Mutations in a nanobody modelled against an avian B30.2/SPRY domain-containing protein

The target was a B30.2/SPRY domain-containing protein from birds, possibly a single domain of it: MLVSKMEGEEVESLDSEVEERSRRADVTLDPNTANPFLLLADDRRDVRRGDVWASLPDGPERFGTEPCVLAERGFSSGQHYWEVDVADGGDWWAVGVAQHSVRRKGILNFAPQEGIWAVGQWFGQYYAFTCPDWTTLCLAQLPRAIRISLDFEGGQVAFADAESKAQIFAFCLASCPGEMLYPWLWVGKDSWLKLWRERGGQGQN

The starting binder was this nanobody, numbered sequentially along its chain: QLQLVESGGGLVQAGGSMRLSCAASRNIRRYLMGWHRQAPGKQRELVAKIFAGNAEYADSVKGRFTISRDNTKNTVYLQMNSLKVEDTAVYYCAALTPYLNEMYWGQGTQVTVSS

Here is the predicted structure of the unmutated complex.
Amino acid sequence: MLVSKMEGEEVESLDSEVEERSRRADVTLDPNTANPFLLLADDRRDVRRGDVWASLPDGPERFGTEPCVLAERGFSSGQHYWEVDVADGGDWWAVGVAQHSVRRKGILNFAPQEGIWAVGQWFGQYYAFTCPDWTTLCLAQLPRAIRISLDFEGGQVAFADAESKAQIFAFCLASCPGEMLYPWLWVGKDSWLKLWRERGGQGQN
Amino acid sequence: QLQLVESGGGLVQAGGSMRLSCAASRNIRRYLMGWHRQAPGKQRELVAKIFAGNAEYADSVKGRFTISRDNTKNTVYLQMNSLKVEDTAVYYCAALTPYLNEMYWGQGTQVTVSS
């Protein structure tokens, strides 16, 4: 009993640390998909909604109506996570994943059956964007950053507070037809979203 | 591009009930849906609004009116009970897209409450 428990705890702790390091994705945003209202930083890890519709080519991959952007890389297998700092997100934003085939022109329906799995704030209230109705999320503590975990083998997209690790919500992925899923951000009025990175944490302190 | 069509208005006696319907041309899950009304010579006023199951009402209609939605039918309802003459107005269905701050409006349906 005691030996089994101690070994289980040590193995679980080591497994968690190795899995966490191996699953972290380096996410950068794809400017070719960005809606013309969005302002992307030069390193493509910082996005906010601007006030001016930029004069950009209207390519087939660009979101032409919704203030959305996809990451450069998608995933079709394995386990991956990334984190989005939402502290300055305001009342209008969403984070999650979208299918490659997600609608680029016209109004999006935020729902898994439309190829979007996400959580966010809408009218200042936290939601998971479920069907047939959105699920109100009653969070004891508002997250500064959200961890998005994509697990193809377990069939799940999970959302957690990046600091406390408390689960916010999880979607069950249906049997996947092999389509790639991309990190996806929707950036609304006065919203500023940032992909987490280890800036200045190592040598500055 | 979102089109809203109201129905169910008409003439009703005070104390009576009436249900208005608003059919939307596409999915309404992400919209703040609402009913507004405009009495003759008055400004248009919010009556009720609903988002994701959370409903809010003007003080003048609390306890008498109920807003609801059926996302599978893309339809919003206003159940009006205990109607008063002062509820006489044109009732408009509205949808708000928060990121564009745009309102979409229906044509309106007349509700007349007679004493």

Nothing was measured in the laboratory; all structures and outcomes were computed predictions.

The first mutant was Ala52Phe + Leu100Tyr. Binder Ala52, in CDR2, had rested against target Tyr127, while Leu100, in CDR3, had grazed target Arg49. The pair was computed to be unfavorable. The nanobody could no longer be placed reliably, leaving it unclear whether either larger ring fitted.

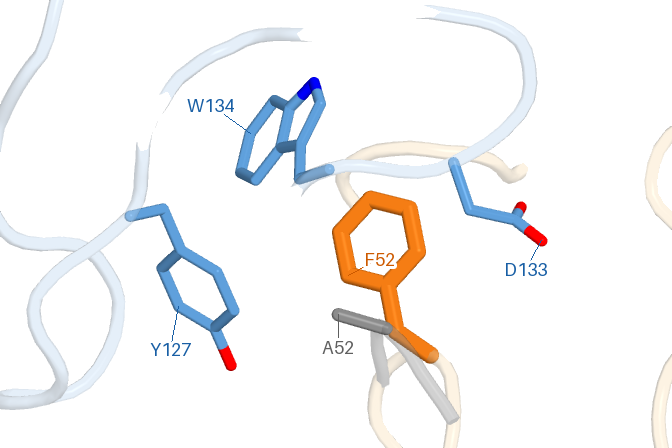
Ala52Phe is shown with target Tyr127, Asp133 and Trp134, with the old side chain gray, the new one orange and target residues blue. Throughout, dashed lines are the polar contacts of just the one model drawn; the description keeps to bonds found in a majority of the models.

Ala52Thr + Tyr99Arg altered the same alanine and a CDR3 tyrosine that had lain against target Pro67 and Trp186. It too was computed to be unfavorable, and its placement was uncertain. A charged side chain may have suited those rings less well than tyrosine did, although the threonine could also have contributed.

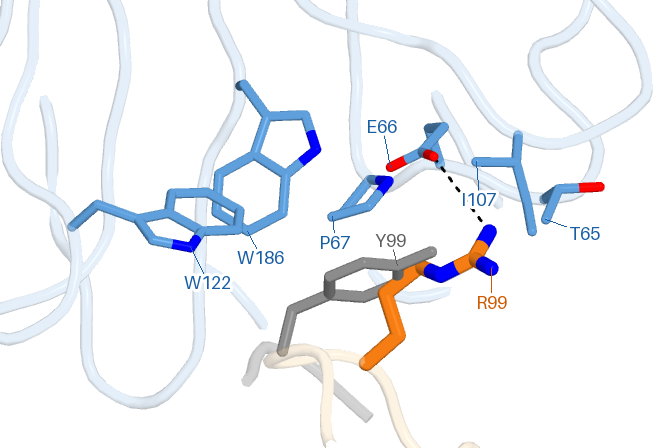
Tyr99Arg is shown with target Glu66, Pro67, Trp122 and Trp186.

Arg30Gly + Pro98Ala changed CDR1 and CDR3 together. Binder Arg30 had formed a salt bridge with target Glu66 and contacted target Ile107, Phe110, Trp122 and Trp134. It had also hydrogen-bonded to the backbone of target Leu108 and, through its own backbone, to Trp122. Binder Pro98 had sat against target Trp92, Trp122 and Phe123. The computed effect was unfavorable, and no dependable complex emerged. Removing the arginine side chain was a plausible cause, but could not be separated from losing the proline ring.

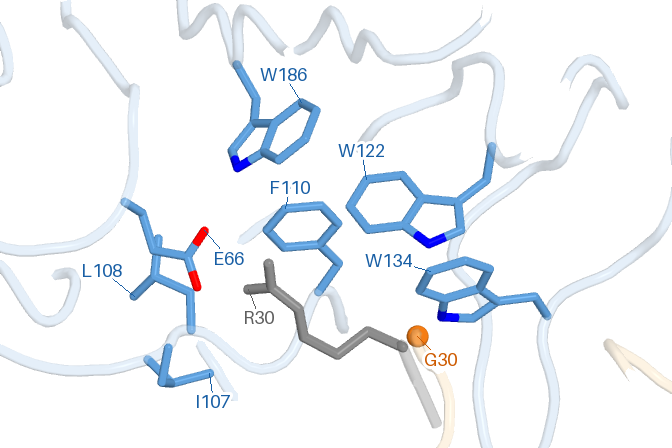
Arg30Gly is shown with target Glu66, Leu108, Trp122 and Trp134.

Leu32Glu + Tyr99Arg replaced a CDR1 leucine that had touched target Phe123, along with the tyrosine beside target Pro67 and Trp186. This combination was computed to be unfavorable. Its contacts could not be trusted, but either new charge may have been costly against a nonpolar surface.

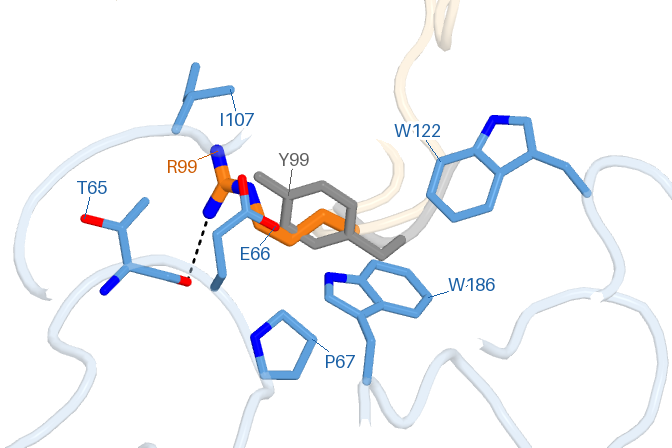
Tyr99Arg is shown near target Thr65, Pro67 and Trp186.

Arg30Leu exchanged only the binder's salt-bridge partner for target Glu66. The change was computed to be unfavorable and left the nanobody's position unresolved. Leucine offered hydrocarbon for the nearby tryptophans, but presumably could not make up for the missing charge and side-chain hydrogen bond.

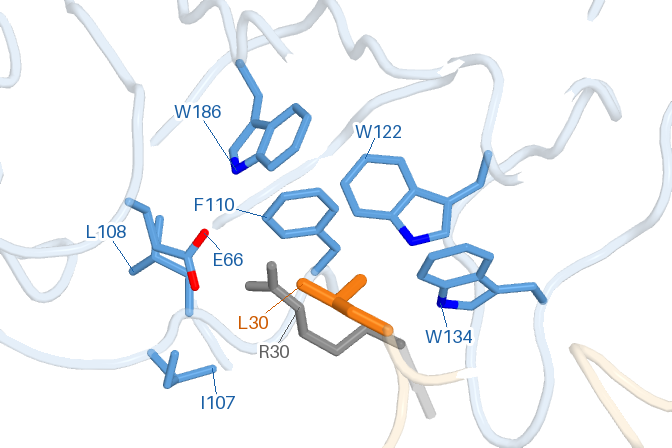
Arg30Leu is shown with target Glu66, Leu108, Trp122 and Trp134.

Asn54Ser shortened a CDR2 residue that had made no consistent contact with the target. It was computed to be neutral and was not kept. Serine likewise found no regular partner, suggesting a peripheral position. The backbone hydrogen bond from binder Arg30 to target Trp122 disappeared without evident cost.

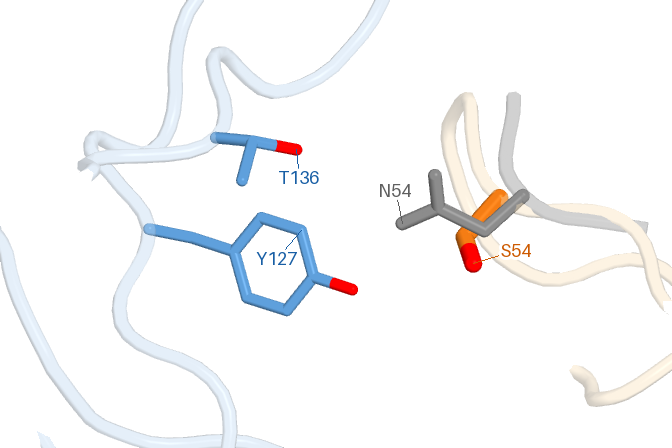
Asn54Ser is shown with target Tyr127 and Thr136.

Arg30Phe put an aromatic ring in place of the arginine that had engaged target Glu66, Leu108 and the adjacent tryptophans. The computed effect was strongly unfavorable, with no reliable arrangement of the complex. Like leucine, phenylalanine lacked the charged tip, and its rigid ring may have been harder still to accommodate.

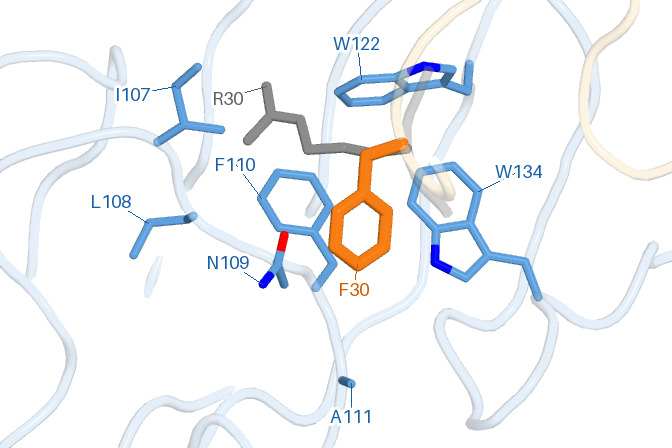
Arg30Phe is shown with target Leu108, Phe110, Trp122 and Trp134.

Tyr31Leu + Tyr99Thr removed a CDR1 ring that had brushed target Ile107 and the CDR3 ring that had met target Pro67 and Trp186. The mutant was computed to be unfavorable, so the starting sequence remained the working design. Its placement was again uncertain. Every mutant lacking binder Tyr99 had fared worse, hinting that this ring mattered, although it was never replaced alone.

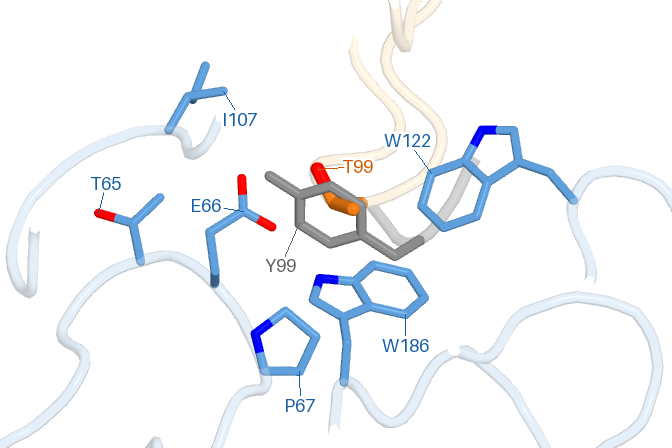
Tyr99Thr is shown with target Pro67, Ile107 and Trp186.

Arg29Ile + Arg30Lys changed adjacent CDR1 arginines, the first lying against target Trp134 and the second paired with target Glu66. This was computed to be favorable and became the working design. Binder Ile29 contacted target Asp133 and Trp134. Binder Lys30 preserved the salt bridge, hydrogen bonds and tryptophan contacts but gave up packing against target Ile107 and Phe110, while binder Ala52 drew away from target Tyr127. Lysine probably retained the essential polar chemistry while isoleucine suited the tryptophan surface, but neither mutation was isolated.

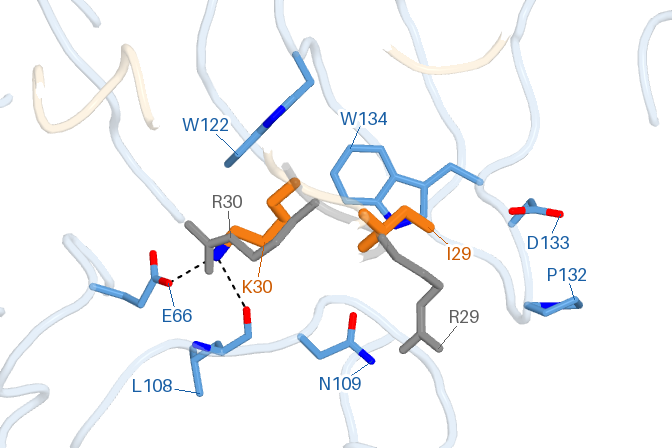
Arg29Ile + Arg30Lys is shown with target Glu66, Leu108, Trp122, Asp133 and Trp134.

Ile29Val + Ala52Val trimmed the isoleucine beside target Asp133 and Trp134 and enlarged the alanine that now scarcely reached target Tyr127. Computed to be favorable, both mutations were carried forward. Binder Val29 kept only the Trp134 contact, and binder Val52 restored packing against Tyr127. Small branched side chains appeared to suit these aromatic surfaces, though either valine could have supplied the gain.

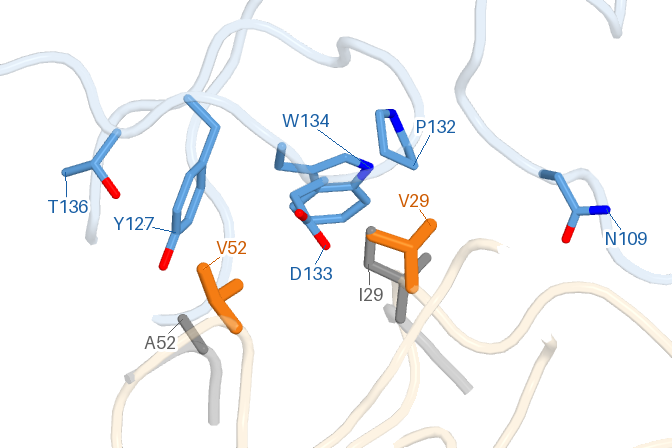
Ile29Val + Ala52Val is shown with target Tyr127, Asp133 and Trp134.

Thr97Leu replaced a CDR3 threonine that had only skimmed target Ile107. The mutation was computed to be favorable and joined the working design. Leucine settled against that isoleucine, probably because its longer, nonpolar side chain could close the gap and cover hydrophobic surface.

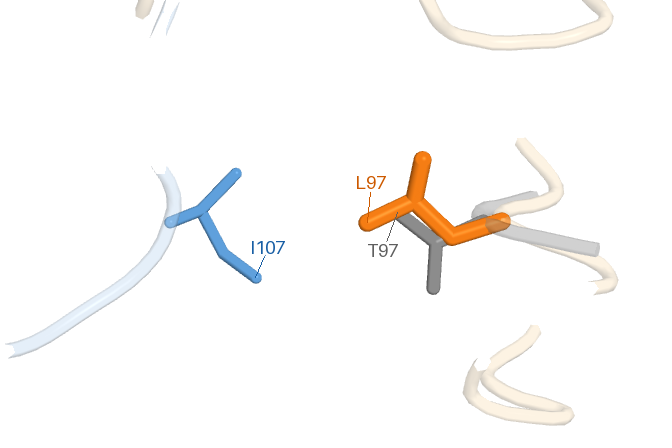
Thr97Leu is shown with target Ile107.

Val29Arg + Val52Ala restored the starting residues where the valines had contacted target Trp134 and Tyr127. The reversion was computed to be unfavorable and was discarded. Both contacts nevertheless survived, binder Arg29 added hydrogen bonds to the backbones of target Phe110 and Thr130, and binder Lys30 gained packing against Phe110. These contacts did not explain the decline.

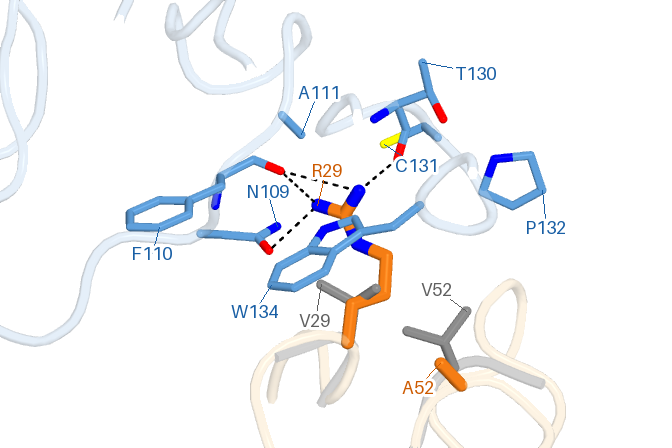
Val29Arg + Val52Ala is shown with target Phe110, Thr130 and Trp134.

Leu32Lys + Leu100Phe changed one leucine that had leaned on target Phe123 and another at the fringe of target Thr65 and Ile107. The net effect was computed to be neutral, leaving the working design unchanged. Binder Phe100 packed against target Thr65, Glu66 and Ile107, whereas binder Lys32 hardly reached Phe123, which also lost contact with binder Phe51 and Pro98. That proline gained target Trp122, and binder Tyr99 moved its hydrogen bond from target Glu66 to Arg49 and touched target Gly188. Gains around CDR3 may have offset losses around Phe123.

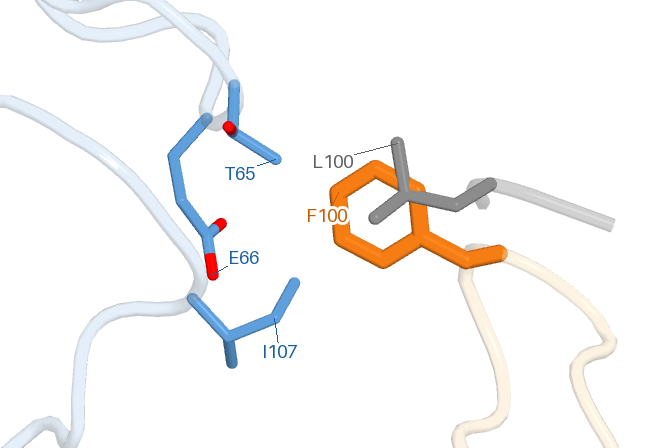
Leu100Phe is shown with target Thr65, Glu66 and Ile107.

Val29Phe enlarged the CDR1 residue resting on target Trp134. It was computed to be strongly unfavorable and was not retained. The ring kept that contact and added target Pro132, so the contacts alone gave no explanation. Together with the results for arginine, isoleucine and valine, this suggested a site better suited to compact aliphatic side chains.

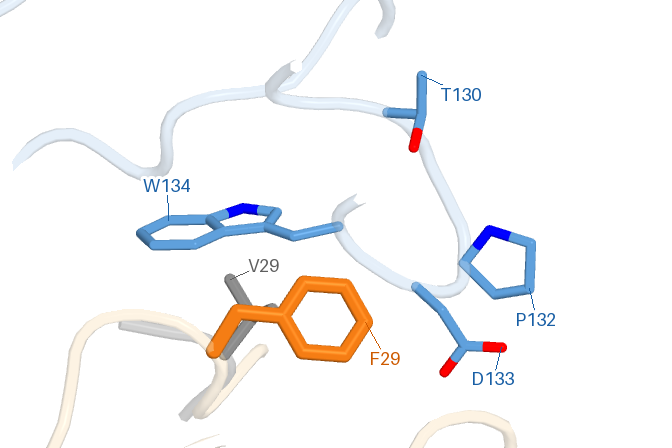
Val29Phe is shown with target Pro132, Asp133 and Trp134.

Phe51Met replaced a CDR2 ring nestled among target Trp122, Phe123, Tyr127 and Trp134. The change was computed to be neutral, and phenylalanine stayed in the working design. Methionine retained only the Phe123 contact, and binder Arg26 lost a hydrogen bond to the backbone of target Ile107. The lost interactions may have contributed less than their extent implied.

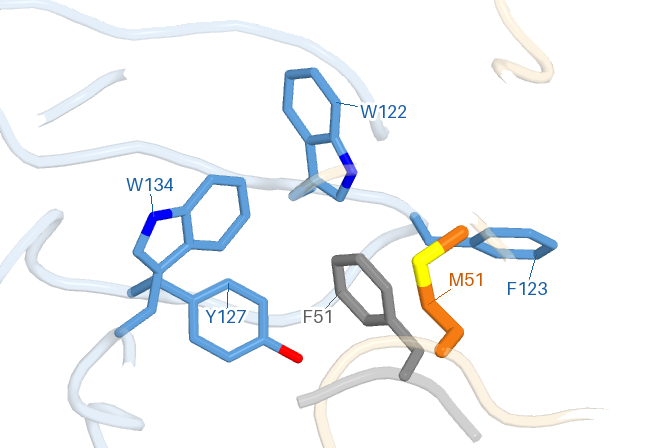
Phe51Met is shown with target Trp122, Phe123, Tyr127 and Trp134.

The best design carried Arg29Val + Arg30Lys + Ala52Val + Thr97Leu. It was computed to be far more favorable than the start, with moderate confidence in its predicted interface. Its sequence was: QLQLVESGGGLVQAGGSMRLSCAASRNIVKYLMGWHRQAPGKQRELVAKIFVGNAEYADSVKGRFTISRDNTKNTVYLQMNSLKVEDTAVYYCAALLPYLNEMYWGQGTQVTVSS

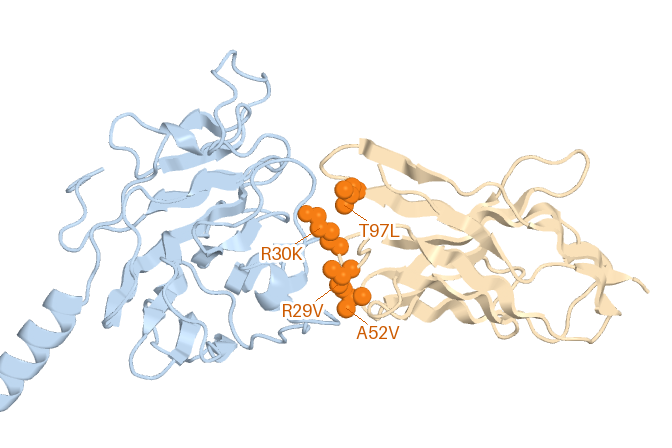
The whole final complex is shown with the target pale blue, the binder pale orange and side chains that differ from the start as orange spheres.

Overall, the predictions favored a charged anchor surrounded by nonpolar packing. Binder position 30 called for lysine or arginine, able to reach target Glu66 and the Leu108 backbone. Leucine was preferred at binder position 97 against target Ile107. Valines at binder positions 29 and 52, assessed together, suited target Trp134 and Tyr127. Paired mutations gave weaker support for keeping binder Tyr99 against target Trp186, Pro98 against target Trp92 and Phe123, and Leu32 against target Phe123. Binder position 51 tolerated methionine, and position 54 tolerated serine. The predictions argued most clearly against uncharged replacements at binder position 30 and a bulky phenylalanine at either 29 or 30, and added contacts alone did not reliably signal a better design.